Nanobody recognition of an archaeal HTH cro/C1-type domain-containing protein

The target, an HTH cro/C1-type domain-containing protein from Archaea: MQMLCEKLAKFSIPAVRIAVSDTLYGNYKFSQETIASKLGVAQPAVYKYLRGKYSERVSMVTNFIKSNGIHEPIAKAIISGSDTLKVQEMIERLASSRKVSAYCNSLIKSGK

The starting nanobody (numbered sequentially, like the target): EVQLVESGGGLVQAGGSLRLSCVASGIPEGSYMLAWYRQPPGNERDWVATIFGDSPYYADSVKGRFTVSRDNAKNTLYLQMNSLEPEDTATYYCWDLGDLIWGQGTLVTVSS

Backbone model:
Amino acid sequence: MQMLCEKLAKFSIPAVRIAVSDTLYGNYKFSQETIASKLGVAQPAVYKYLRGKYSERVSMVTNFIKSNGIHEPIAKAIISGSDTLKVQEMIERLASSRKVSAYCNSLIKSGK
Amino acid sequence: EVQLVESGGGLVQAGGSLRLSCVASGIPEGSYMLAWYRQPPGNERDWVATIFGDSPYYADSVKGRFTVSRDNAKNTLYLQMNSLEPEDTATYYCWDLGDLIWGQGTLVTVSS
């Protein structure tokens, strides 16, 4: 469905990545280079995540994720040595989960 | 409605073993990510283990002693706890990250 693919690309996947990046950088003192490697993204993307360079809608989904702590098991898996492909699968599955998808849909419907 | 019910907790001597169960009921859309957390008396809830699909991840404090597994036919998540120590004393909770549902907890007491 186009709306699901659009949500994943625009809001939910970036939001999970941001929440995980904030935890790894702030709590575990990972370098931006290490975060980028663990997430399988370019370093400029991590720079933007950590500097808050993203839309208000992405910020709202990120705050939903953080307030519910659902990014934490992914951060812990990274710390425990999970490979990049497994981490990417975890992020995609969480981003498409029932509660994250419902929250993201509510934002799109409200026009926010 | 989704419900999680933990069982299998109790009093055990140090060095002993317990197996906890977490039975999911309600919507049968399989949760891809389930987790065990524990809350020691007077402390915050700590991550213990996550199962992502069939791939387990563990906190360093429990690696080699605890094993997480699932039985999809029974909608049940297990935590096999071996070589228990007094510091493992806690209320153990299972968590469905996709539905943001916590179980009620089951108390594990490990005596010297």
């Amino acid at each position: 469905m186009q709306m699901l693919c659009e949500k994943l690309a625009k809001f939910s996947i970036p939001a999970v990545r941001i929440a995980v990046s904030d935890t790894l950088y702030g709590n575990y003192k990972f370098s931006q280079e290490t975060i980028a490697s663990k997430l399988g993204v370019a370093q400029p993307a991590v720079y933007k995540y950590l500097r808050g360079k993203y839309s208000e809608r992405v910020s709202m989904v990120t705050n939903f994720i953080k307030s519910n702590g659902i990014h934490e098991p992914i951060a812990k898996a990274i710390i425990s040595g999970s490979d990049t492909l497994k981490v990417q699968e975890m992020i995609e599955r969480l981003a498409s989960s029932r509660k994250v998808s419902a929250y993201c849909n509510s934002l799109i419907k409200s026009g926010k | 409605e989704v419900q999680l019910v933990e069982s299998g907790g109790g009093l055990v001597q140090a060095g002993g073993s317990l197996r906890l169960s977490c039975v999911a009921s309600g919507i049968p859309e399989g949760s891809y990510m389930l987790a065990w957390y524990r809350q020691p008396p007077g402390n915050e809830r700590d991550w213990v283990a996550t199962i992502f699909g069939d791939s387990p991840y563990y906190a360093d404090s429990v690696k080699g002693r605890f094993t997480v597994s699932r039985d999809n036919a029974k909608n049940t998540l297990y935590l096999q706890m071996n070589s228990l120590e007094p510091e493992d004393t806690a209320t153990y909770y299972c968590w469905d990250l996709g539905d943001l549902i916590w179980g009620q907890g089951t108390l594990v007491t490990v005596s010297s």

All structures and changes in binding described here were predicted by a computational model, and none was measured.

1. The edit Y32S, in CDR1 of the binder, was predicted to be harmless relative to the starting design, which served as the reference. The tyrosine had hydrogen-bonded to target E89 and rested against R93, whereas the short serine only grazed R93. Binder M33 also moved from target M90 to L94. The tyrosine's contacts appeared dispensable, but removing them brought no gain, and the reference was kept.

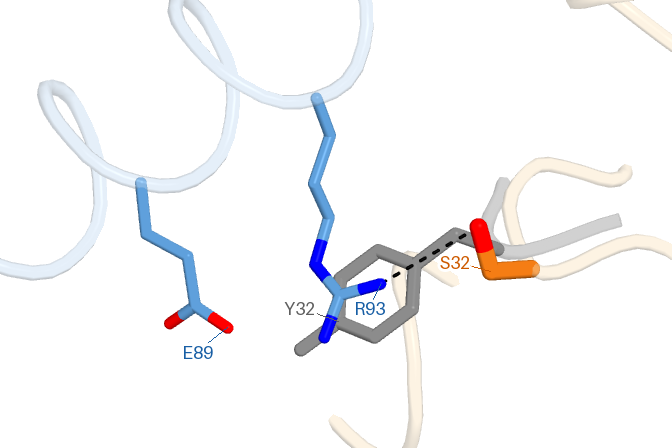
Y32S beside target E89 and R93, with the old side chain in gray, the new one in orange and target residues in blue. Only one of the repeated predictions is pictured each time, with dashes for its possible hydrogen bonds; some don't hold up in repeat predictions, and the text doesn't count them.

2. With W95M in CDR3, the mutant ranked worse. The broad indole had covered target G69, I70 and P73, while methionine merely brushed N68. The binder shifted, gaining a hydrogen bond from its Y37 to the backbone of target G69 but losing the backbone bond between its G98 and target K99. A flexible chain was probably a poor substitute for the flat ring.

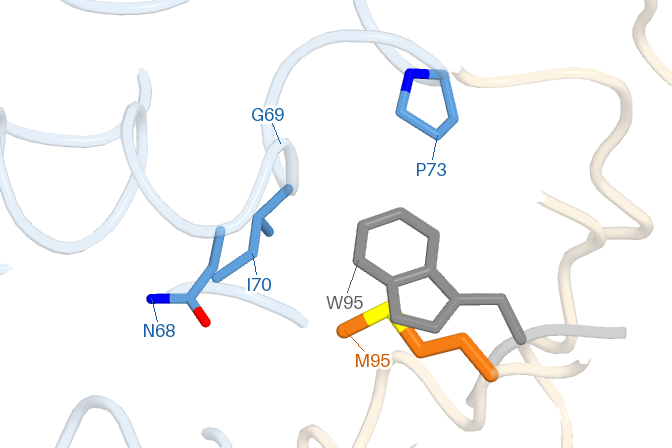
W95M with target N68, G69, I70 and P73.

3. The paired CDR3 edits W95L and G98V were predicted to weaken binding greatly. Leucine found no stable partner in place of the tryptophan's patch. Valine lay against target S97 and made a backbone hydrogen bond to it, replacing the glycine's bond to K99. Loss of the indole was a plausible cause, given mutant 2, although the valine's share could not be separated.

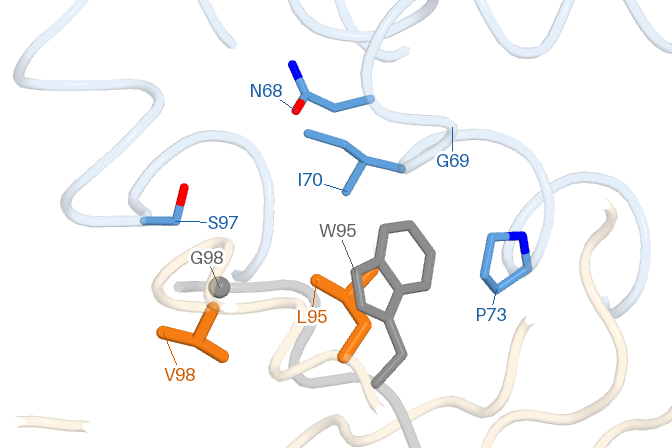
W95L and G98V with target N68, G69, I70, P73 and S97.

4. F52G and S55D, both in CDR2, made the nanobody far less likely to bind, by the model. In the reference, F52 had packed against target E89, M90 and R93, and S55 had hydrogen-bonded to target K86. The mutant could not be placed reliably, so its contacts were unknown. Glycine removed the ring and would also loosen the loop, either of which might have mattered.

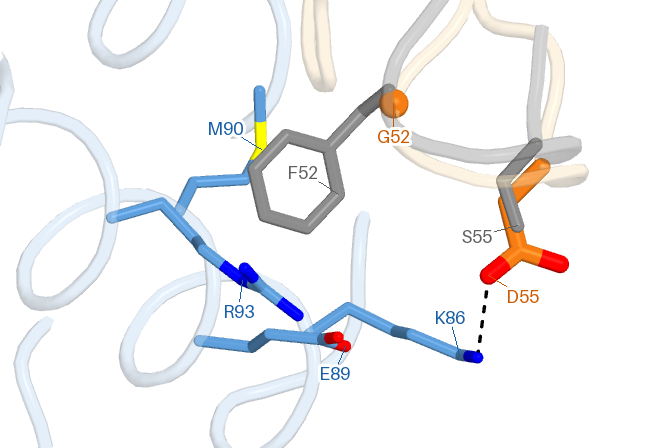
F52G and S55D with target K86, E89, M90 and R93.

5. The single edit F52N ranked far worse. Again no dependable binding arrangement emerged, this time with binder S55 intact, so replacing the phenylalanine was enough to cause the loss. A small polar amide presumably could not cover the nonpolar surface formed by target M90 and the carbon chains of E89 and R93.

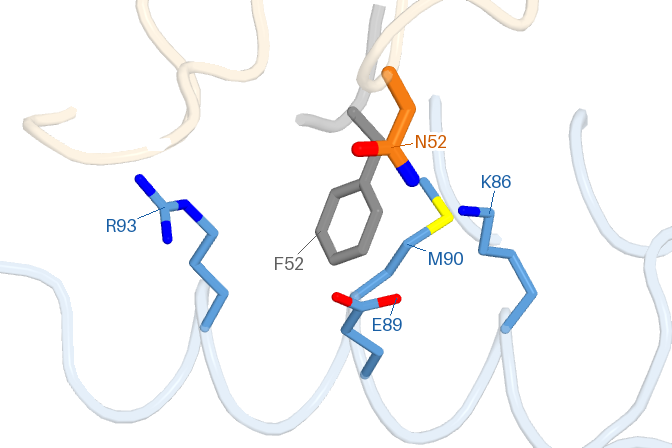
F52N with target K86, E89, M90 and R93.

6. Combining I27F and Y32N in CDR1 left predicted binding about the same. Binder residue 27 only skimmed target R98, whether isoleucine or phenylalanine. Asparagine at 32 gave up the hydrogen bond to target E89 and most of the contact with R93. As in mutant 1, the interface seemed to depend little on the tyrosine. Neither edit was retained.

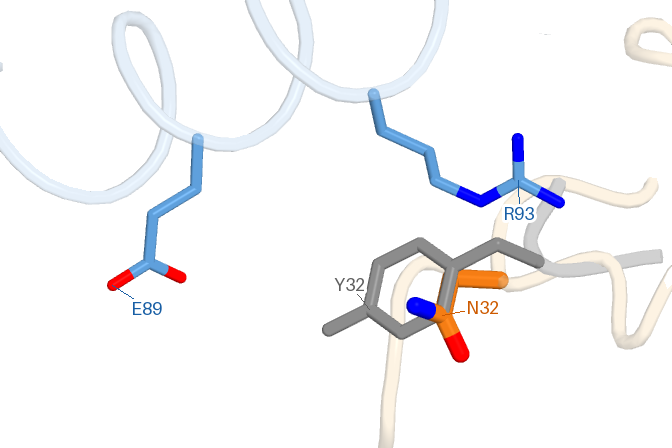
Y32N with target E89 and R93.

7. S55D in CDR2 and G98N in CDR3 were together predicted to be harmless. Despite its complementary charge, the aspartate hardly reached target K86, and the serine's hydrogen bond was lost. The asparagine preserved the backbone bond to target K99, packed against S97 and hydrogen-bonded to the backbone of R98, while binder W95 lost contact with target I70. Gains and losses may have cancelled, and the reference stood.

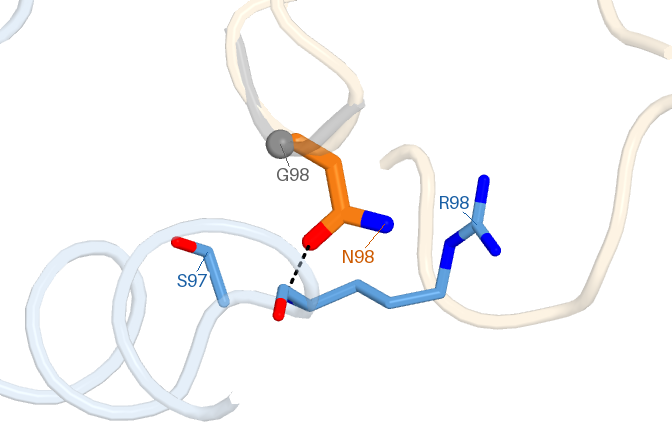
G98N with target S97 and R98.

8. A mutant carrying G98A and L100I in CDR3 was predicted to bind better. Alanine kept the backbone bond to target K99, and isoleucine added target F64 to the leucine's contacts with N68, I70 and K99. Elsewhere, binder M33 moved from target M90 to R93 and L94, and binder F52 exchanged target E89 and R93 for P73. A closer hydrophobic fit at 100 or a stiffer loop at 98 could have been responsible, but neither edit was tested alone. This mutant became the reference.

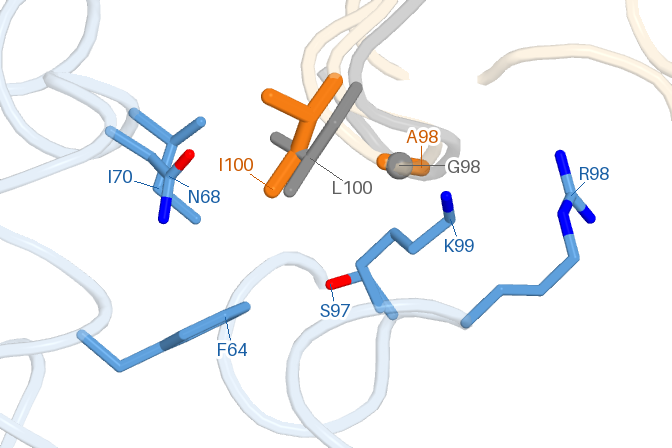
G98A and L100I with target F64, N68, I70, S97, R98 and K99.

9. P28T, in CDR1, ranked level with the new reference. Proline had made no lasting contact, and threonine came only to the edge of target R98. The position seemed too peripheral for the exchange to matter, and proline was kept.

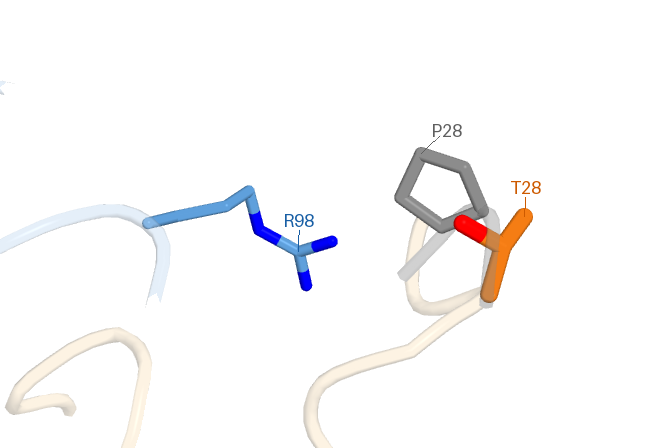
P28T with target R98.

10. M33L in CDR1 together with D99V in CDR3 was predicted to be very harmful. The methionine had lain against target R93 and L94, and the aspartate had formed a salt bridge with target R98. The model found no convincing placement for the mutant. Valine could not maintain the charge pair, and branched leucine may have fitted less well than methionine, but their separate effects remained unknown.

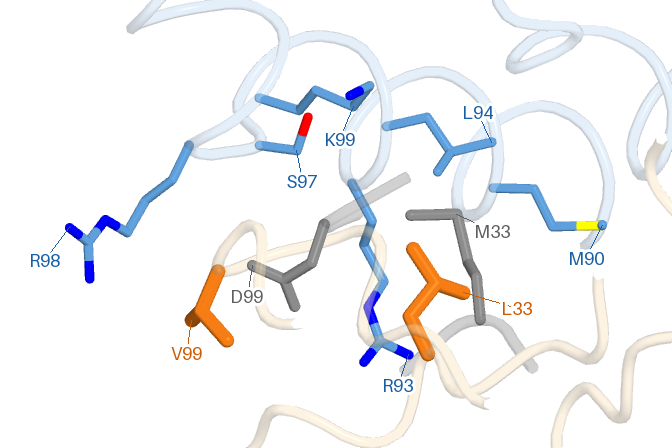
M33L and D99V with target M90, R93, L94, S97, R98 and K99.

11. The CDR2 edit F52Y was predicted to weaken binding sharply. In the reference, phenylalanine sat against target P73, I74 and M90. Tyrosine instead lay against K86, E89 and M90 and hydrogen-bonded to E89. Meanwhile, binder Y32 lost its bond to target E89, binder M33 left target R93, and binder A98 lost its backbone bond to target K99. Accommodating the hydroxyl apparently cost more than its new bond returned.

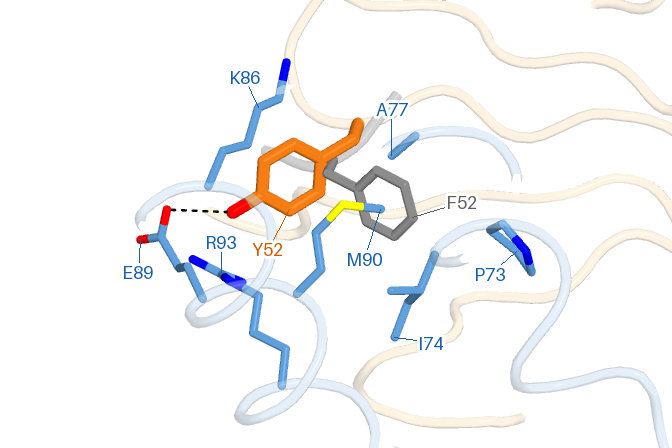
F52Y with target P73, I74, A77, K86, E89, M90 and R93.

12. With A98Y and I100V in CDR3, the mutant ranked far worse. Tyrosine leaned on target R98 without the alanine's backbone bond to K99. Valine made its own backbone bond to target K99 and still packed there, but lost F64, N68 and I70. The whole binder shifted, drawing its F52 away from target P73 and I74. Added bulk at 98, shorter reach at 100, or both may have displaced it.

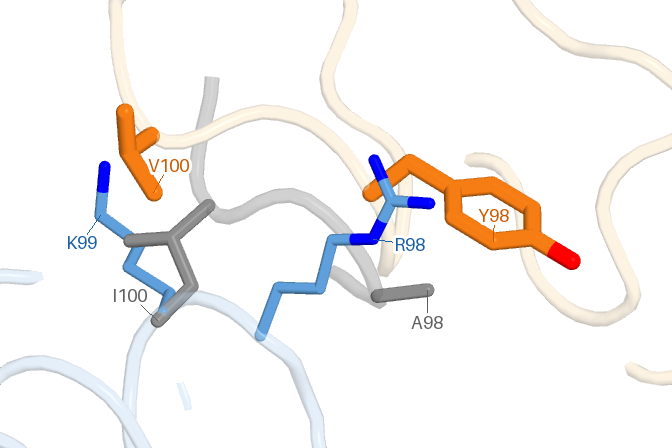
A98Y and I100V with target R98 and K99, the old binder superimposed on the new pose.

13. F52D in CDR2 and A98H in CDR3 gave a mutant that was much less likely to bind, by the model. No reliable complex showed what became of the ring's contacts with target P73, I74 and M90, or of the alanine's bond to target K99. A charge on that nonpolar patch was probably costly, in keeping with the other replacements of F52, although histidine may have contributed.

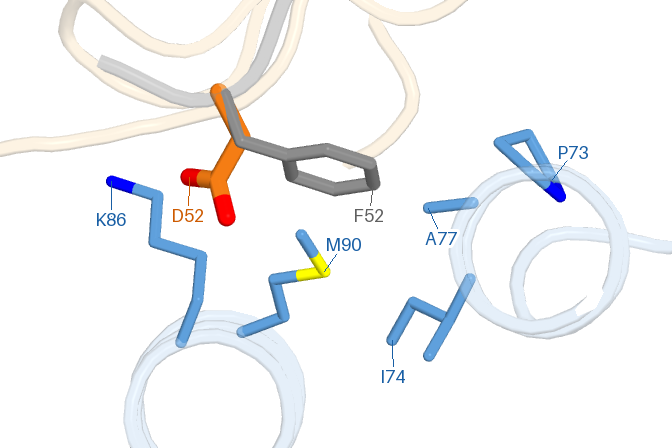
F52D with target P73, I74, A77, K86 and M90, the mutant superimposed on the earlier design's pose.

14. E29L, in CDR1, was predicted to be harmful. Glutamate had made only glancing contact with target R98, and leucine had no steady partner. Binder Y32 lost its bond to target E89, and binder F52 left target P73. The residue's own contacts did not explain the result, though a longer-range attraction to R98 may have been lost.

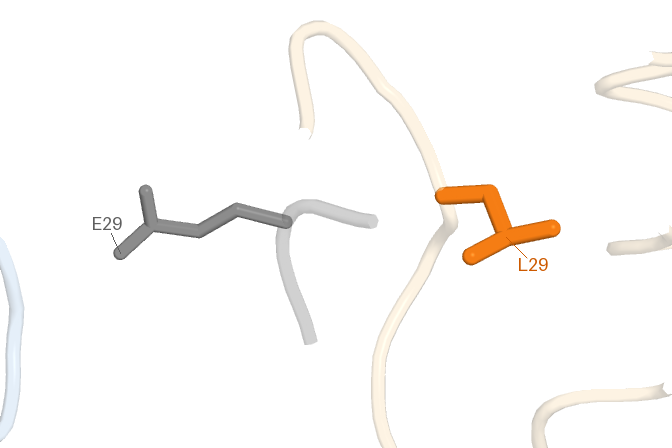
E29L, the old binder superimposed on the new pose, with no target residue near enough to draw.

15. Y57V, in CDR2, made little difference to predicted binding. Tyrosine had packed against target A77, S82 and M90 and hydrogen-bonded to S82, whereas valine retained only A77. Binder F52 also slipped from target P73 and I74. The large ring at 57 seemed to offer little net benefit, and the reference was unchanged.

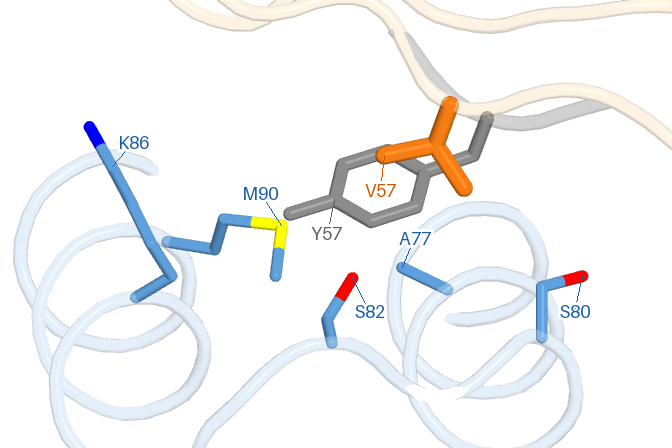
Y57V with target A77, S80, S82, K86 and M90.

16. At the same position, Y57D was predicted to strengthen binding. Aspartate kept the contact with target A77 and a hydrogen bond to S82, and added a salt bridge to K86. Binder F52 returned from target P73 and I74 to E89 and R93, while binder Y32 lost its bond to E89. Since shrinking residue 57 to valine had been neutral, the charge pair was the likeliest source of the gain. The mutant became the reference.

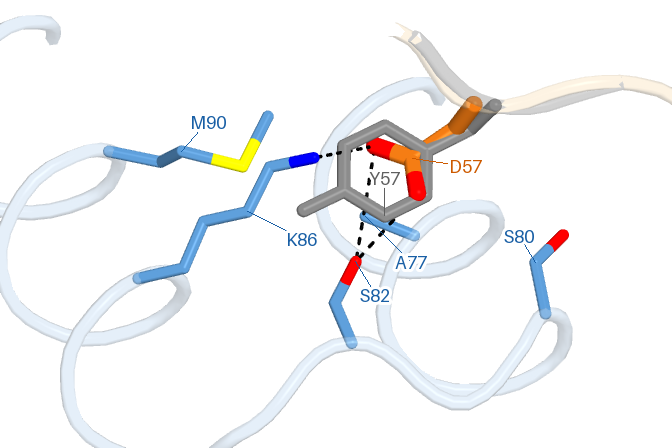
Y57D with target A77, S80, S82, K86 and M90.

17. The CDR3 edit L97V was predicted to be helpful. Leucine had packed only against target P73, but the shorter valine engaged I70 as well. Binder M33 moved from target R93 to M90, and the backbone bond between binder A98 and target K99 disappeared. Branching close to the backbone may have suited this nonpolar patch well enough to outweigh that loss. The edit was carried into the reference.

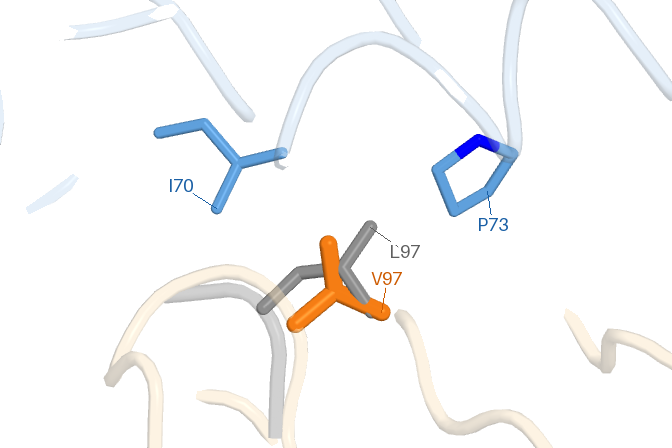
L97V with target I70 and P73.

18. With I100E in CDR3, the nanobody was predicted to bind worse. Glutamate still lay along target N68, I70 and K99 and gained a hydrogen bond to N68, but it lost F64. Binder W95 also parted from target G69. No salt bridge formed with target K99, and the site appeared to prefer a hydrocarbon side chain despite that nearby positive charge.

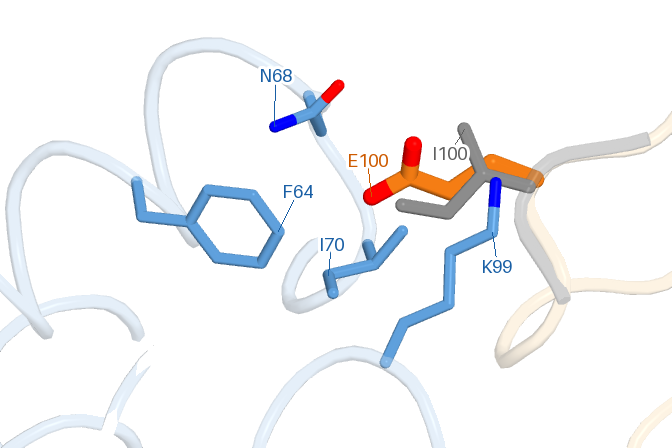
I100E with target F64, N68, I70 and K99.

19. S55G combined with D57Y, both in CDR2, ranked far worse. Serine had held target K86 through packing and through side-chain and backbone hydrogen bonds, none of which glycine kept. The restored tyrosine packed against target A77, S82, K86 and M90 but could not replace the salt bridge. A new backbone hydrogen bond from binder D99 to target K99 did not compensate. Stripping K86 of its polar partners was the probable cause.

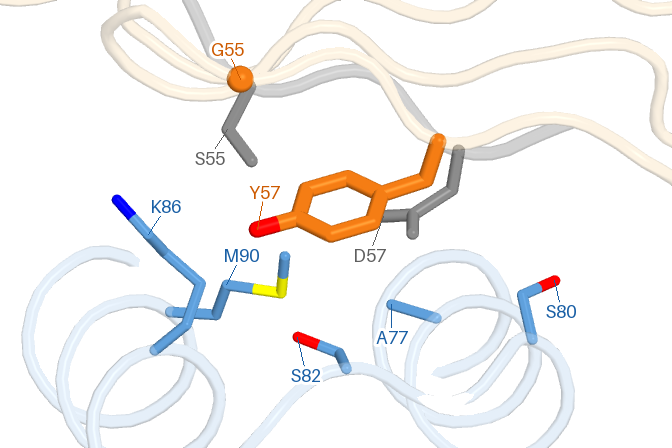
S55G and D57Y with target A77, S80, S82, K86 and M90.

The best design was mutant 17, which carried Y57D, L97V, G98A and L100I. It ranked far better than the starting nanobody, and its interface was predicted with confidence.

Its sequence: EVQLVESGGGLVQAGGSLRLSCVASGIPEGSYMLAWYRQPPGNERDWVATIFGDSPDYADSVKGRFTVSRDNAKNTLYLQMNSLEPEDTATYYCWDVADIIWGQGTLVTVSS

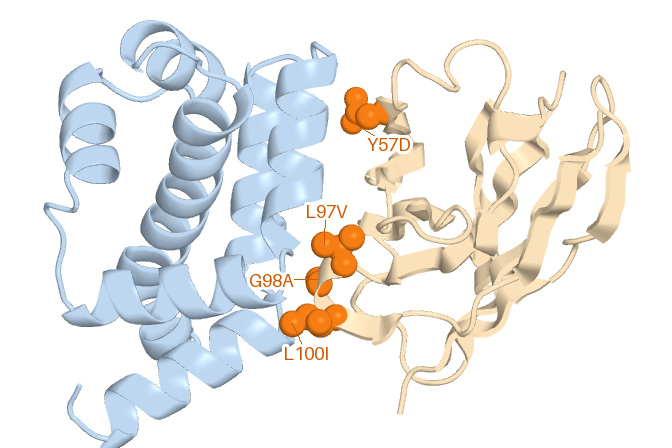
The final complex, with the target in pale blue, the binder in pale orange and the side chains that differ from the start as orange spheres.

Overall, the predictions favored a binder that covered the nonpolar faces of the target's helices and paired acidic residues with nearby basic ones. Binder position 52 called for phenylalanine against target M90 and its neighbors, since every mutant that replaced it ranked far worse, even with tyrosine. In CDR3, the model preferred tryptophan at 95 and valine at 97 over target I70 and P73, and a hydrophobic residue at 100 able to reach target F64. Isoleucine did so, although its gain came jointly with alanine at 98.

The favored polar arrangement placed binder D57 against target S82 and K86, with binder S55 also holding K86. Binder D99 paired with target R98, though its contribution was never isolated. Binder positions 27, 28 and 32 tolerated the edits tried, whereas E29 was better retained.

The predictions argued against shrinking the binder's aromatic residues at 52 and 95, placing glutamate at 100, or removing the polar partners of target K86 together. Valine, tyrosine and histidine at binder position 98 warranted caution, having appeared only in double mutants that ranked far worse. An added hydrogen bond did not rescue predicted binding when it came at the expense of nonpolar fit, as with F52Y and I100E.